# Antibody mutations against a DUF2249 domain-containing protein

The target is a DUF2249 domain-containing protein from Campylobacterota, possibly just one domain of it. The binder, an antibody Fv, faces a site formed mainly by a proline-rich loop and nearby helices.

Target sequence: MNILRKKDSEKIPKIPKERIDLPGATLPFFKYEEEGLTCFEFNSTKSDPPIPMVNAMRGLELIKRPEDRLVMQNMQEPMGLYPKIAETFEWEVTVLENSDMQIVFKLK

Starting design: VH: EVQLVESGGGLVQPGGSLRLSCAASGFTISDYAIHWVRQAPGKGLEWVGALDTDGNTLYNSNLKSRFTISRDTSKNTVYLQMNSLRAEDTAVYYCARKSRYRGDNGLQYWGQGTLVTVSS VL: DIQMTQSPSSLSASVGDRVTITCRASESVGNLLSWYQQKPGKAPKLLIYNANKLASGVPSRFSGSGSGTDFTLTISSLQPEDFATYYCKQQNMAPITFGQGTKVEIK

Computed backbone of the complex, before any changes:
Amino acid sequence: MNILRKKDSEKIPKIPKERIDLPGATLPFFKYEEEGLTCFEFNSTKSDPPIPMVNAMRGLELIKRPEDRLVMQNMQEPMGLYPKIAETFEWEVTVLENSDMQIVFKLK
Amino acid sequence: EVQLVESGGGLVQPGGSLRLSCAASGFTISDYAIHWVRQAPGKGLEWVGALDTDGNTLYNSNLKSRFTISRDTSKNTVYLQMNSLRAEDTAVYYCARKSRYRGDNGLQYWGQGTLVTVSS
Amino acid sequence: DIQMTQSPSSLSASVGDRVTITCRASESVGNLLSWYQQKPGKAPKLLIYNANKLASGVPSRFSGSGSGTDFTLTISSLQPEDFATYYCKQQNMAPITFGQGTKVEIK
């Protein structure tokens, strides 16, 4: 999933996503560079709670620099996550065509 | 009809092992998350762990390393392997399946339970 | 672990009464809370999922409300078959945890 607008991404060759091993995670994580951002991505759209939370919490530990992004795809907004992280992180939500959500987290 | 039938419970001595089975009918086990939940006699409910549709497992960390959840899709059965059993593991063990709706956090179908008694 | 505390632990009520049971989480669980009914010797039965959504086949006298840390199960007009123990369950964080239960008894 490209976190930028689709038409902008069509002019830039897609970089292959690197599968990374992340102890404590229960879903695959992928790393890639996109327009100056370092992105870590996982997809929990086929998982039930608390699996999205386990993986989101683990993924947020990777976000150390202003250019780091955690990209989460999920069936719904992770409303139980937001109060736990709002002092450190901010996020943007995009509703996908299939009604799944993309949430992109970054440092405040 | 969706059904879950637990079996394999019984009397076991402390330190022993036991494997419980959850035989499913009316649905394919790899299409739904399956949970194990236990209830000590006269007590409340305690979550043991879950197996998701992709085969990923998640466990109650308070029970970690002693219990393992697996499945055999050819037999449409989920298993709970319990090792190093203790008296506090005495409980009725239920398997439960989530509903078919996406985003649902409910455990809609439950088996009848199987009793595990850990005693000398 | 997220502790789920139900209130009251037990109550006595008559047929026709409005019954309210509360569940409080030690930290936010969003809307990832469900309610179960259990009768002696039987498996739990799902009543409410995602805090306020009625499960299939459950009578409309049952309703759920709340989000975050404070949740309520309401039975608008208690029926003879509603005498049971009720549990809430959070599914926001592992381990999944249940409340200690609320026993609803006949007066």

H: and L: mark the antibody's heavy and light chains, and unprefixed residues belong to the target. Numbering runs sequentially along each chain rather than following an antibody scheme. The site includes the Asp48–Pro49–Pro50 loop, helical Ile51 and Val54, and another helical patch at Gly80 and Lys84.

The structures and the effects compared here are all computed, not measured. Each step mutates the reference, the best design so far, and is judged against it.

## Step 1: L:p.Asn92Arg

L:Asn92, in CDR-L3, rests against Gly80. With arginine there, the design is a far poorer predicted binder, and the reference stays. No reliable pose emerges, but a long, positive side chain plausibly fits badly so close to Lys84.

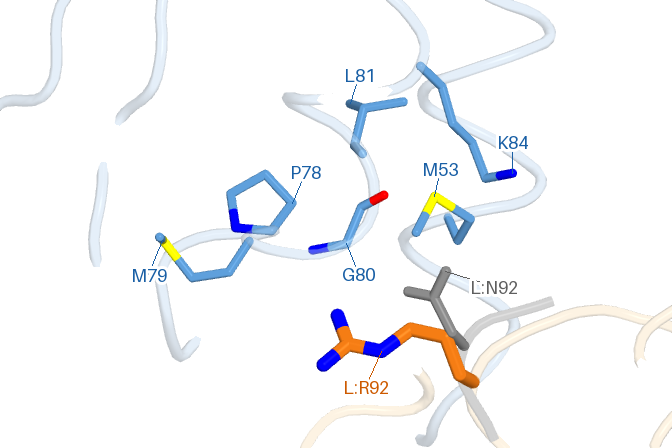
L:p.Asn92Arg near Gly80 and Lys84, with the old side chain gray, the new one orange and target residues blue. The close-ups each come from a single predicted structure, whose polar contacts are dashed; the text goes by what most predictions agree on, which may be fewer bonds.

## Step 2: H:p.Asp52Ile + H:p.Leu58Lys

In CDR-H2, H:Asp52 contacts Ile51, while H:Leu58 lies against Pro50 and Val54. Predicted affinity decreases, so the pair is dropped. The model cannot place this variant with confidence. Lysine may be unwelcome on a nonpolar patch, though either mutation could be responsible.

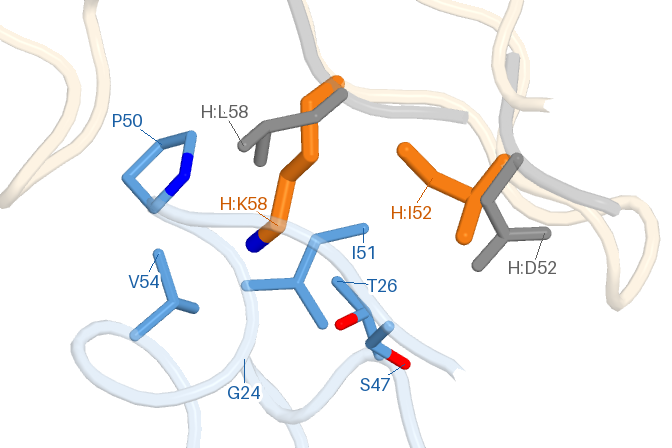
H:p.Asp52Ile + H:p.Leu58Lys, overlaid on the reference pose, near Pro50, Ile51 and Val54.

## Step 3: H:p.Ile29Val

H:Ile29, in CDR-H1, has no consistent contact with the target. Shortening it leaves predicted affinity about level, and isoleucine is retained. Valine makes no lasting contact either, as expected of a conservative change away from the interface.

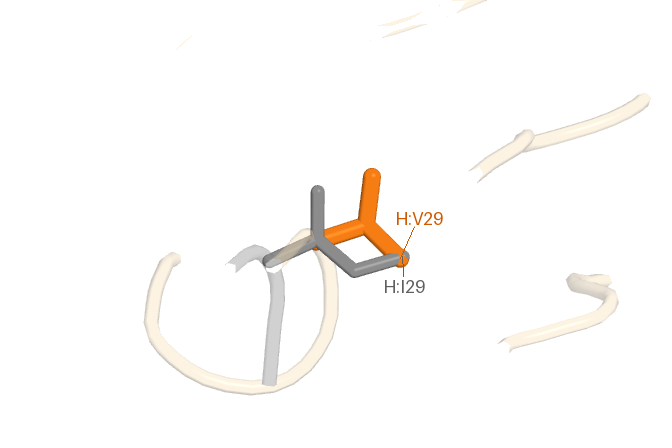
H:p.Ile29Val, with no target residue near enough to show.

## Step 4: L:p.Ile96Val

L:Ile96, in CDR-L3, sits against Pro50. The result is neither a predicted gain nor a loss, and the reference is unchanged. Valine still reaches Pro50, and H:Leu58 picks up Ile51. Either branched hydrophobic residue seems able to cover the proline ring.

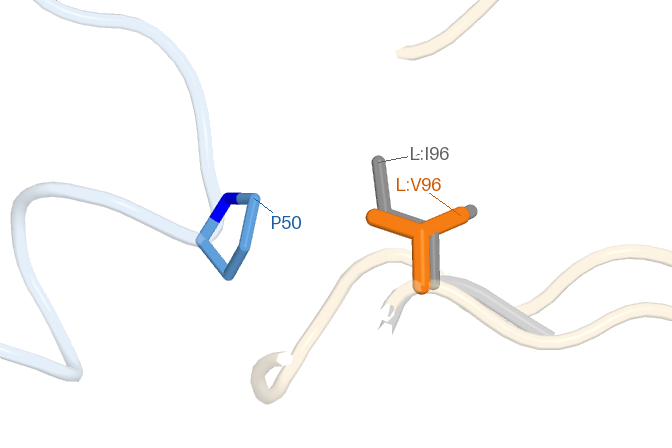
L:p.Ile96Val beside Pro50.

## Step 5: L:p.Asn92Asp

The asparagine against Gly80 becomes an acid of nearly the same shape. This is a large predicted gain, and the variant becomes the reference.

L:Asp92 only grazes Pro50, Met53, Gly80, Leu81 and Lys84. Elsewhere, H:Leu58 gains Ile51, and L:Glu27 exchanges its salt bridge with Lys84 for a packing contact. The contacts do not explain so large an effect. Longer-range attraction to Lys84 is a reasonable inference, and it also fits the loss with arginine.

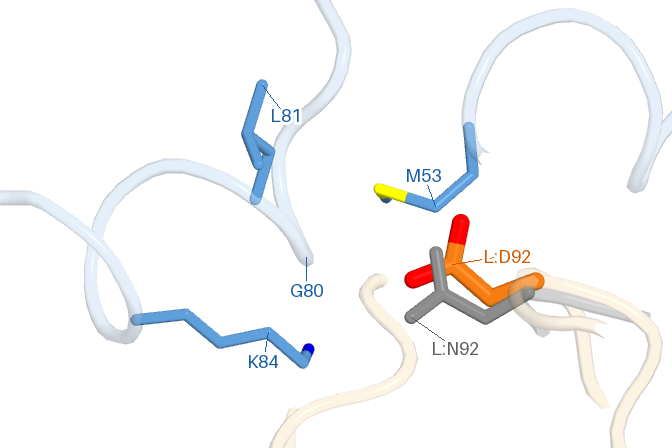
L:p.Asn92Asp among Met53, Gly80, Leu81 and Lys84.

## Step 6: H:p.Lys98Asp

H:Lys98, in CDR-H3, lies against Asp48 and forms a salt bridge with it in the starting design. Reversing its charge sharply decreases predicted affinity, so lysine stays. No dependable pose is found. The likely cause is that an attractive pair becomes two acids facing each other.

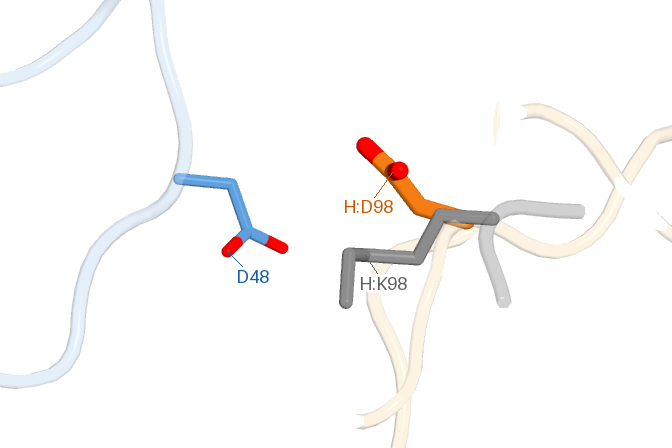
H:p.Lys98Asp beside Asp48.

## Step 7: H:p.Arg102His + L:p.Met93Tyr

H:Arg102, in CDR-H3, hydrogen-bonds to the Thr45 backbone, leans on Met75 and forms a salt bridge with Asp100. L:Met93, in CDR-L3, contacts Met53 and Lys84. Together the mutations give a much poorer predicted binder and are discarded.

H:His102 keeps Met75, contacts Lys46, and hydrogen-bonds to the Lys46 backbone and to Asp48. L:Tyr93 meets Met53 and Met57 and bonds to the Gly80 backbone. H:Gly103 gains a backbone bond to Asp48. At Lys84, L:Glu27 returns from packing to a salt bridge, while L:Ser28 loses a backbone bond. The new contacts may not make up for losing the Asp100 salt bridge, but neither mutation is tested alone.

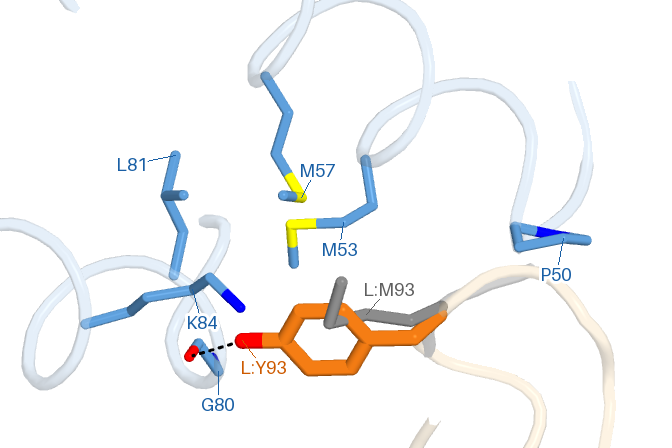
L:p.Met93Tyr near Met53, Met57, Gly80 and Lys84.

## Step 8: H:p.Asp54Asn + L:p.Gln91Ser

H:Asp54, in CDR-H2, has no stable target contact. L:Gln91, in CDR-L3, rests on Pro49 and hydrogen-bonds to its backbone. Predicted affinity increases, and both mutations enter the reference.

H:Asn54 stays clear of the target, and L:Ser91 merely brushes Pro49 and Pro50. A smaller side chain might ease the fit around the prolines, or removing a charge might help, but the contacts do not settle it.

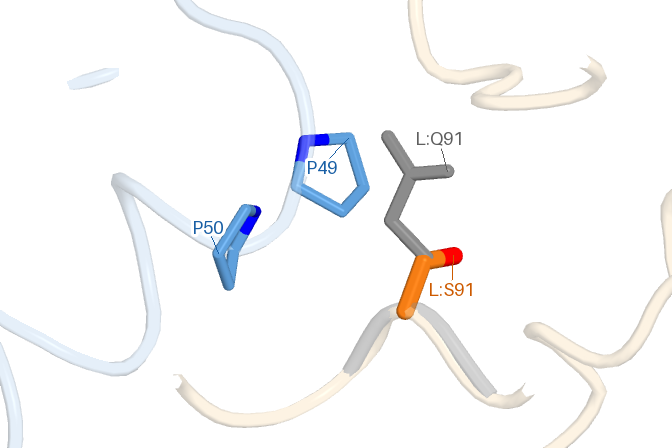
L:p.Gln91Ser beside Pro49 and Pro50.

## Step 9: H:p.Asn105Met

H:Asn105, in CDR-H3, hydrogen-bonds to the Pro49 backbone. Methionine brings a predicted loss and is not kept. It lies against Asp48 and Pro49 without the hydrogen bond, and H:Leu58 loses Ile51. Proline's backbone can only accept hydrogen bonds, so this spot probably suits a donor better than a hydrophobic chain.

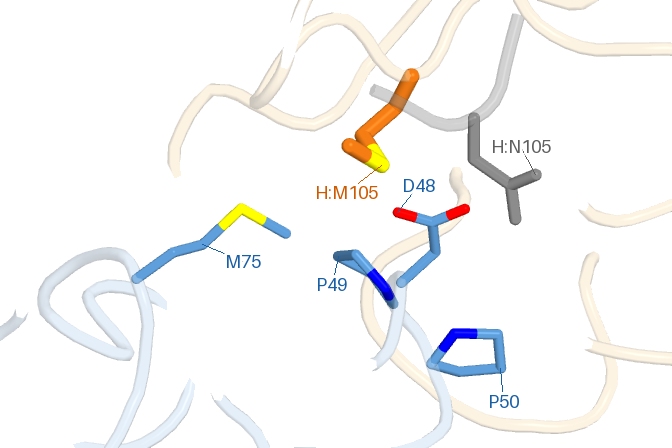
H:p.Asn105Met near Asp48, Pro49, Pro50 and Met75.

## Step 10: H:p.Asn54Asp + L:p.Asp92Asn

Both positions revert to their starting residues. Beforehand, H:Asn54 has no consistent contact, and L:Asp92 lightly touches the surface around Gly80 and Lys84. The predicted loss is large, and the reference stands.

H:Asp54 remains out of contact. L:Asn92 rests on Gly80 and bonds to its backbone, L:Ser28 gains Pro83, and L:Glu27 stops packing against Lys84. Since step 5 isolates the asparagine-to-aspartate change, the missing charge at L:92 is the likelier cause, despite the new hydrogen bond.

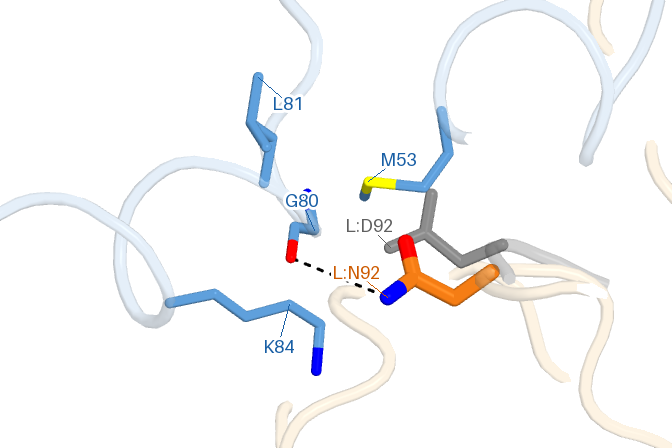
L:p.Asp92Asn among Met53, Gly80, Leu81 and Lys84.

## Step 11: H:p.Gly103His + L:p.Gly30Arg

H:Gly103, in CDR-H3, makes a backbone hydrogen bond to Asp48. L:Gly30, in CDR-L1, skims Met79 and Gly80. Replacing both yields a far poorer predicted binder, so the glycines remain. The pose is too uncertain to read. Added bulk or altered loop shape could be responsible at either position.

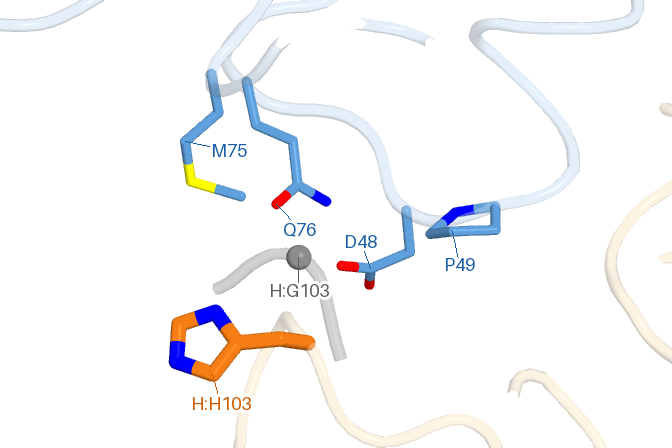
H:p.Gly103His near Asp48, Pro49, Met75 and Gln76.

## Step 12: H:p.Gly103Lys

The glycine that bonds to Asp48 is now mutated alone. Predicted affinity is essentially unchanged, and the reference keeps glycine. H:Lys103 lies against Met75 instead, perhaps an even trade. This position can therefore hold a long side chain, which casts some suspicion on L:Arg30 in step 11 without clearing the histidine.

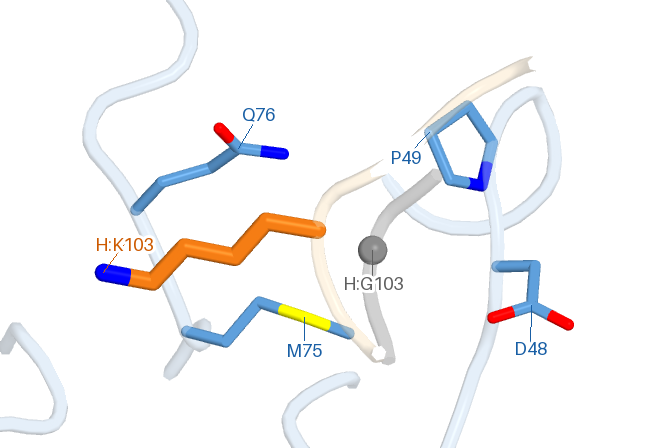
H:p.Gly103Lys near Asp48, Pro49, Met75 and Gln76.

## Step 13: H:p.Ala33Met

H:Ala33, in CDR-H1, makes no lasting target contact. The methionine variant is a better predicted binder and becomes the reference. H:Met33 reaches Ile51, and on the other chain L:Asn31 gains a hydrogen bond to Gln76. The flexible, nonpolar side chain probably fills space beside Ile51 that alanine leaves empty.

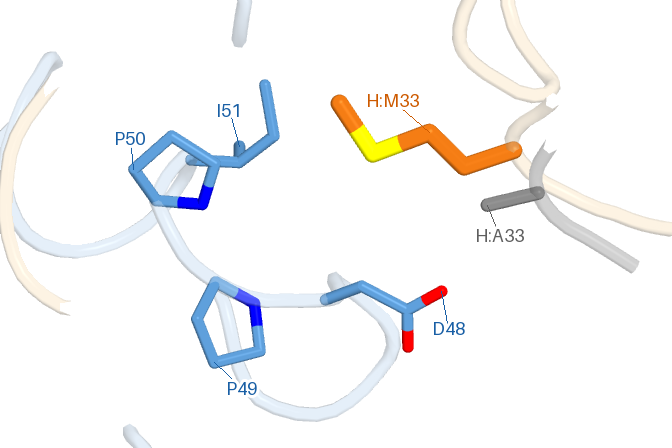
H:p.Ala33Met near Asp48, Pro49, Pro50 and Ile51.

## Step 14: L:p.Asn31Leu + L:p.Asp92Ala

L:Asn31, in CDR-L1, hydrogen-bonds to Gln76, and L:Asp92 grazes Pro50, Met53, Gly80 and Lys84. Predicted affinity decreases, and neither mutation is carried forward.

L:Leu31 holds no regular contact, while L:Ala92 only brushes Pro50 and Met53. L:Glu27 loses its packing against Lys84, and L:Ala94 loses Pro50. Removing the hydrogen bond and removing the charge could each contribute.

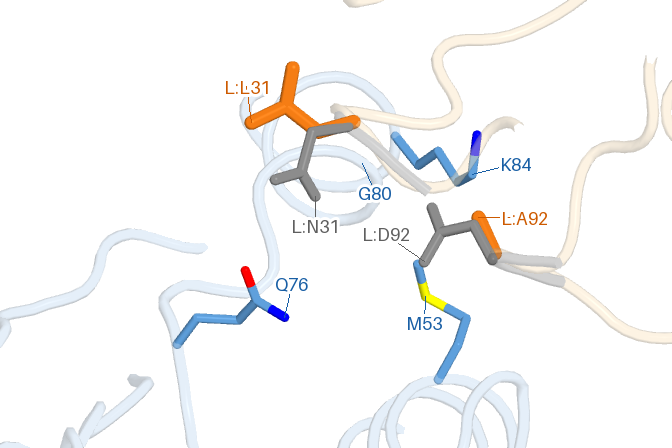
L:p.Asn31Leu + L:p.Asp92Ala near Met53, Gln76, Gly80 and Lys84.

## Step 15: L:p.Val29Phe

L:Val29, in CDR-L1, makes only glancing contact with Gly80. The mutation is a predicted loss, so valine stays. Phenylalanine touches Gly80 no more firmly. H:Met33 gains Asp48 and H:Leu58 gains Val54, but L:Glu27 no longer packs against Lys84 and the L:Asn31 bond to Gln76 disappears. The bulky ring may displace its own loop.

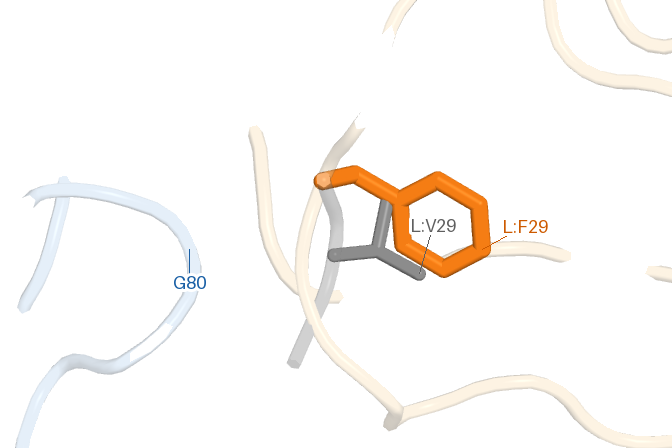
L:p.Val29Phe beside Gly80.

## Step 16: L:p.Ser28Arg + L:p.Leu32Pro

In CDR-L1, L:Ser28 bonds to Lys84 through its backbone, and L:Leu32 covers Pro49. The variant is about as good a predicted binder as the reference, which is retained. L:Arg28 keeps the backbone bond and adds contact with Pro83, while L:Pro32 still meets Pro49. Preserving both interactions may explain the tolerance, although opposing effects could also cancel.

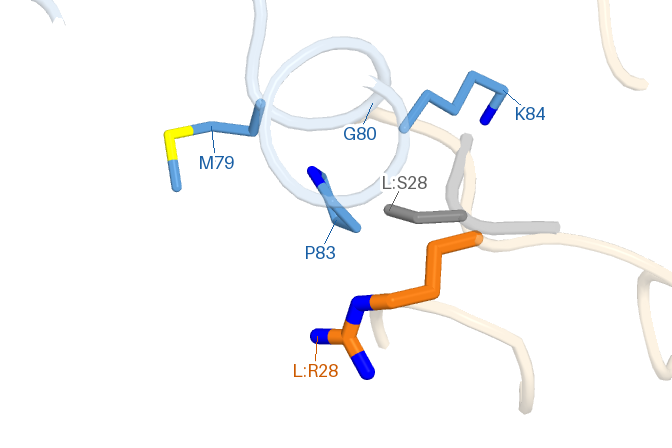
L:p.Ser28Arg near Met79, Gly80, Pro83 and Lys84.

## The resulting design

The best design comes from step 13 and carries H:p.Ala33Met + H:p.Asp54Asn + L:p.Gln91Ser + L:p.Asn92Asp. It is a far better predicted binder than the starting design, and its interface is modelled with confidence.

Final sequence: VH: EVQLVESGGGLVQPGGSLRLSCAASGFTISDYMIHWVRQAPGKGLEWVGALDTNGNTLYNSNLKSRFTISRDTSKNTVYLQMNSLRAEDTAVYYCARKSRYRGDNGLQYWGQGTLVTVSS VL: DIQMTQSPSSLSASVGDRVTITCRASESVGNLLSWYQQKPGKAPKLLIYNANKLASGVPSRFSGSGSGTDFTLTISSLQPEDFATYYCKQSDMAPITFGQGTKVEIK

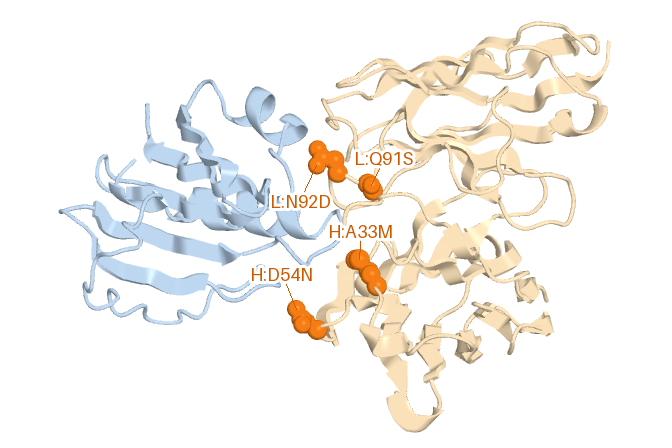
The whole final complex, with the target pale blue, the binder pale orange and the mutated side chains as orange spheres.

## What this target wants from a binder

The predictions favor nonpolar cover over Pro49, Pro50 and Ile51. L:Leu32 supplies it at Pro49, and L:Ala94, L:Ile96 and H:Leu58 at Pro50, with valine also acceptable at L:96. Ile51 is covered by H:Leu58 and H:Met33, where methionine is preferred to alanine.

They also favor complementary charges. Near Lys84, aspartate at L:92 is the clearest single predicted gain, although it hardly touches the target. L:Glu27 forms a salt bridge with that lysine in the final model, supported by L:Met93 and the L:Ser28 backbone. The acidic residues are met by basic ones, with H:Lys98 against Asp48 and H:Arg102 bridging to Asp100, though the arginine is never mutated alone.

Small polar side chains suit the remaining contacts: H:Asn105 at the Pro49 backbone, L:Asn31 at Gln76 and H:Asn56 at the Thr26 backbone. Of these, only H:Asn105 is tested individually. H:Asn54 and L:Ser91 are supported only as a pair.

The predictions argue against arginine or a return to asparagine at L:92, aspartate at H:98, methionine at H:105 and phenylalanine at L:29. Extra contacts alone do not ensure a predicted gain, particularly when they come at the cost of a charge pairing or an existing hydrogen bond.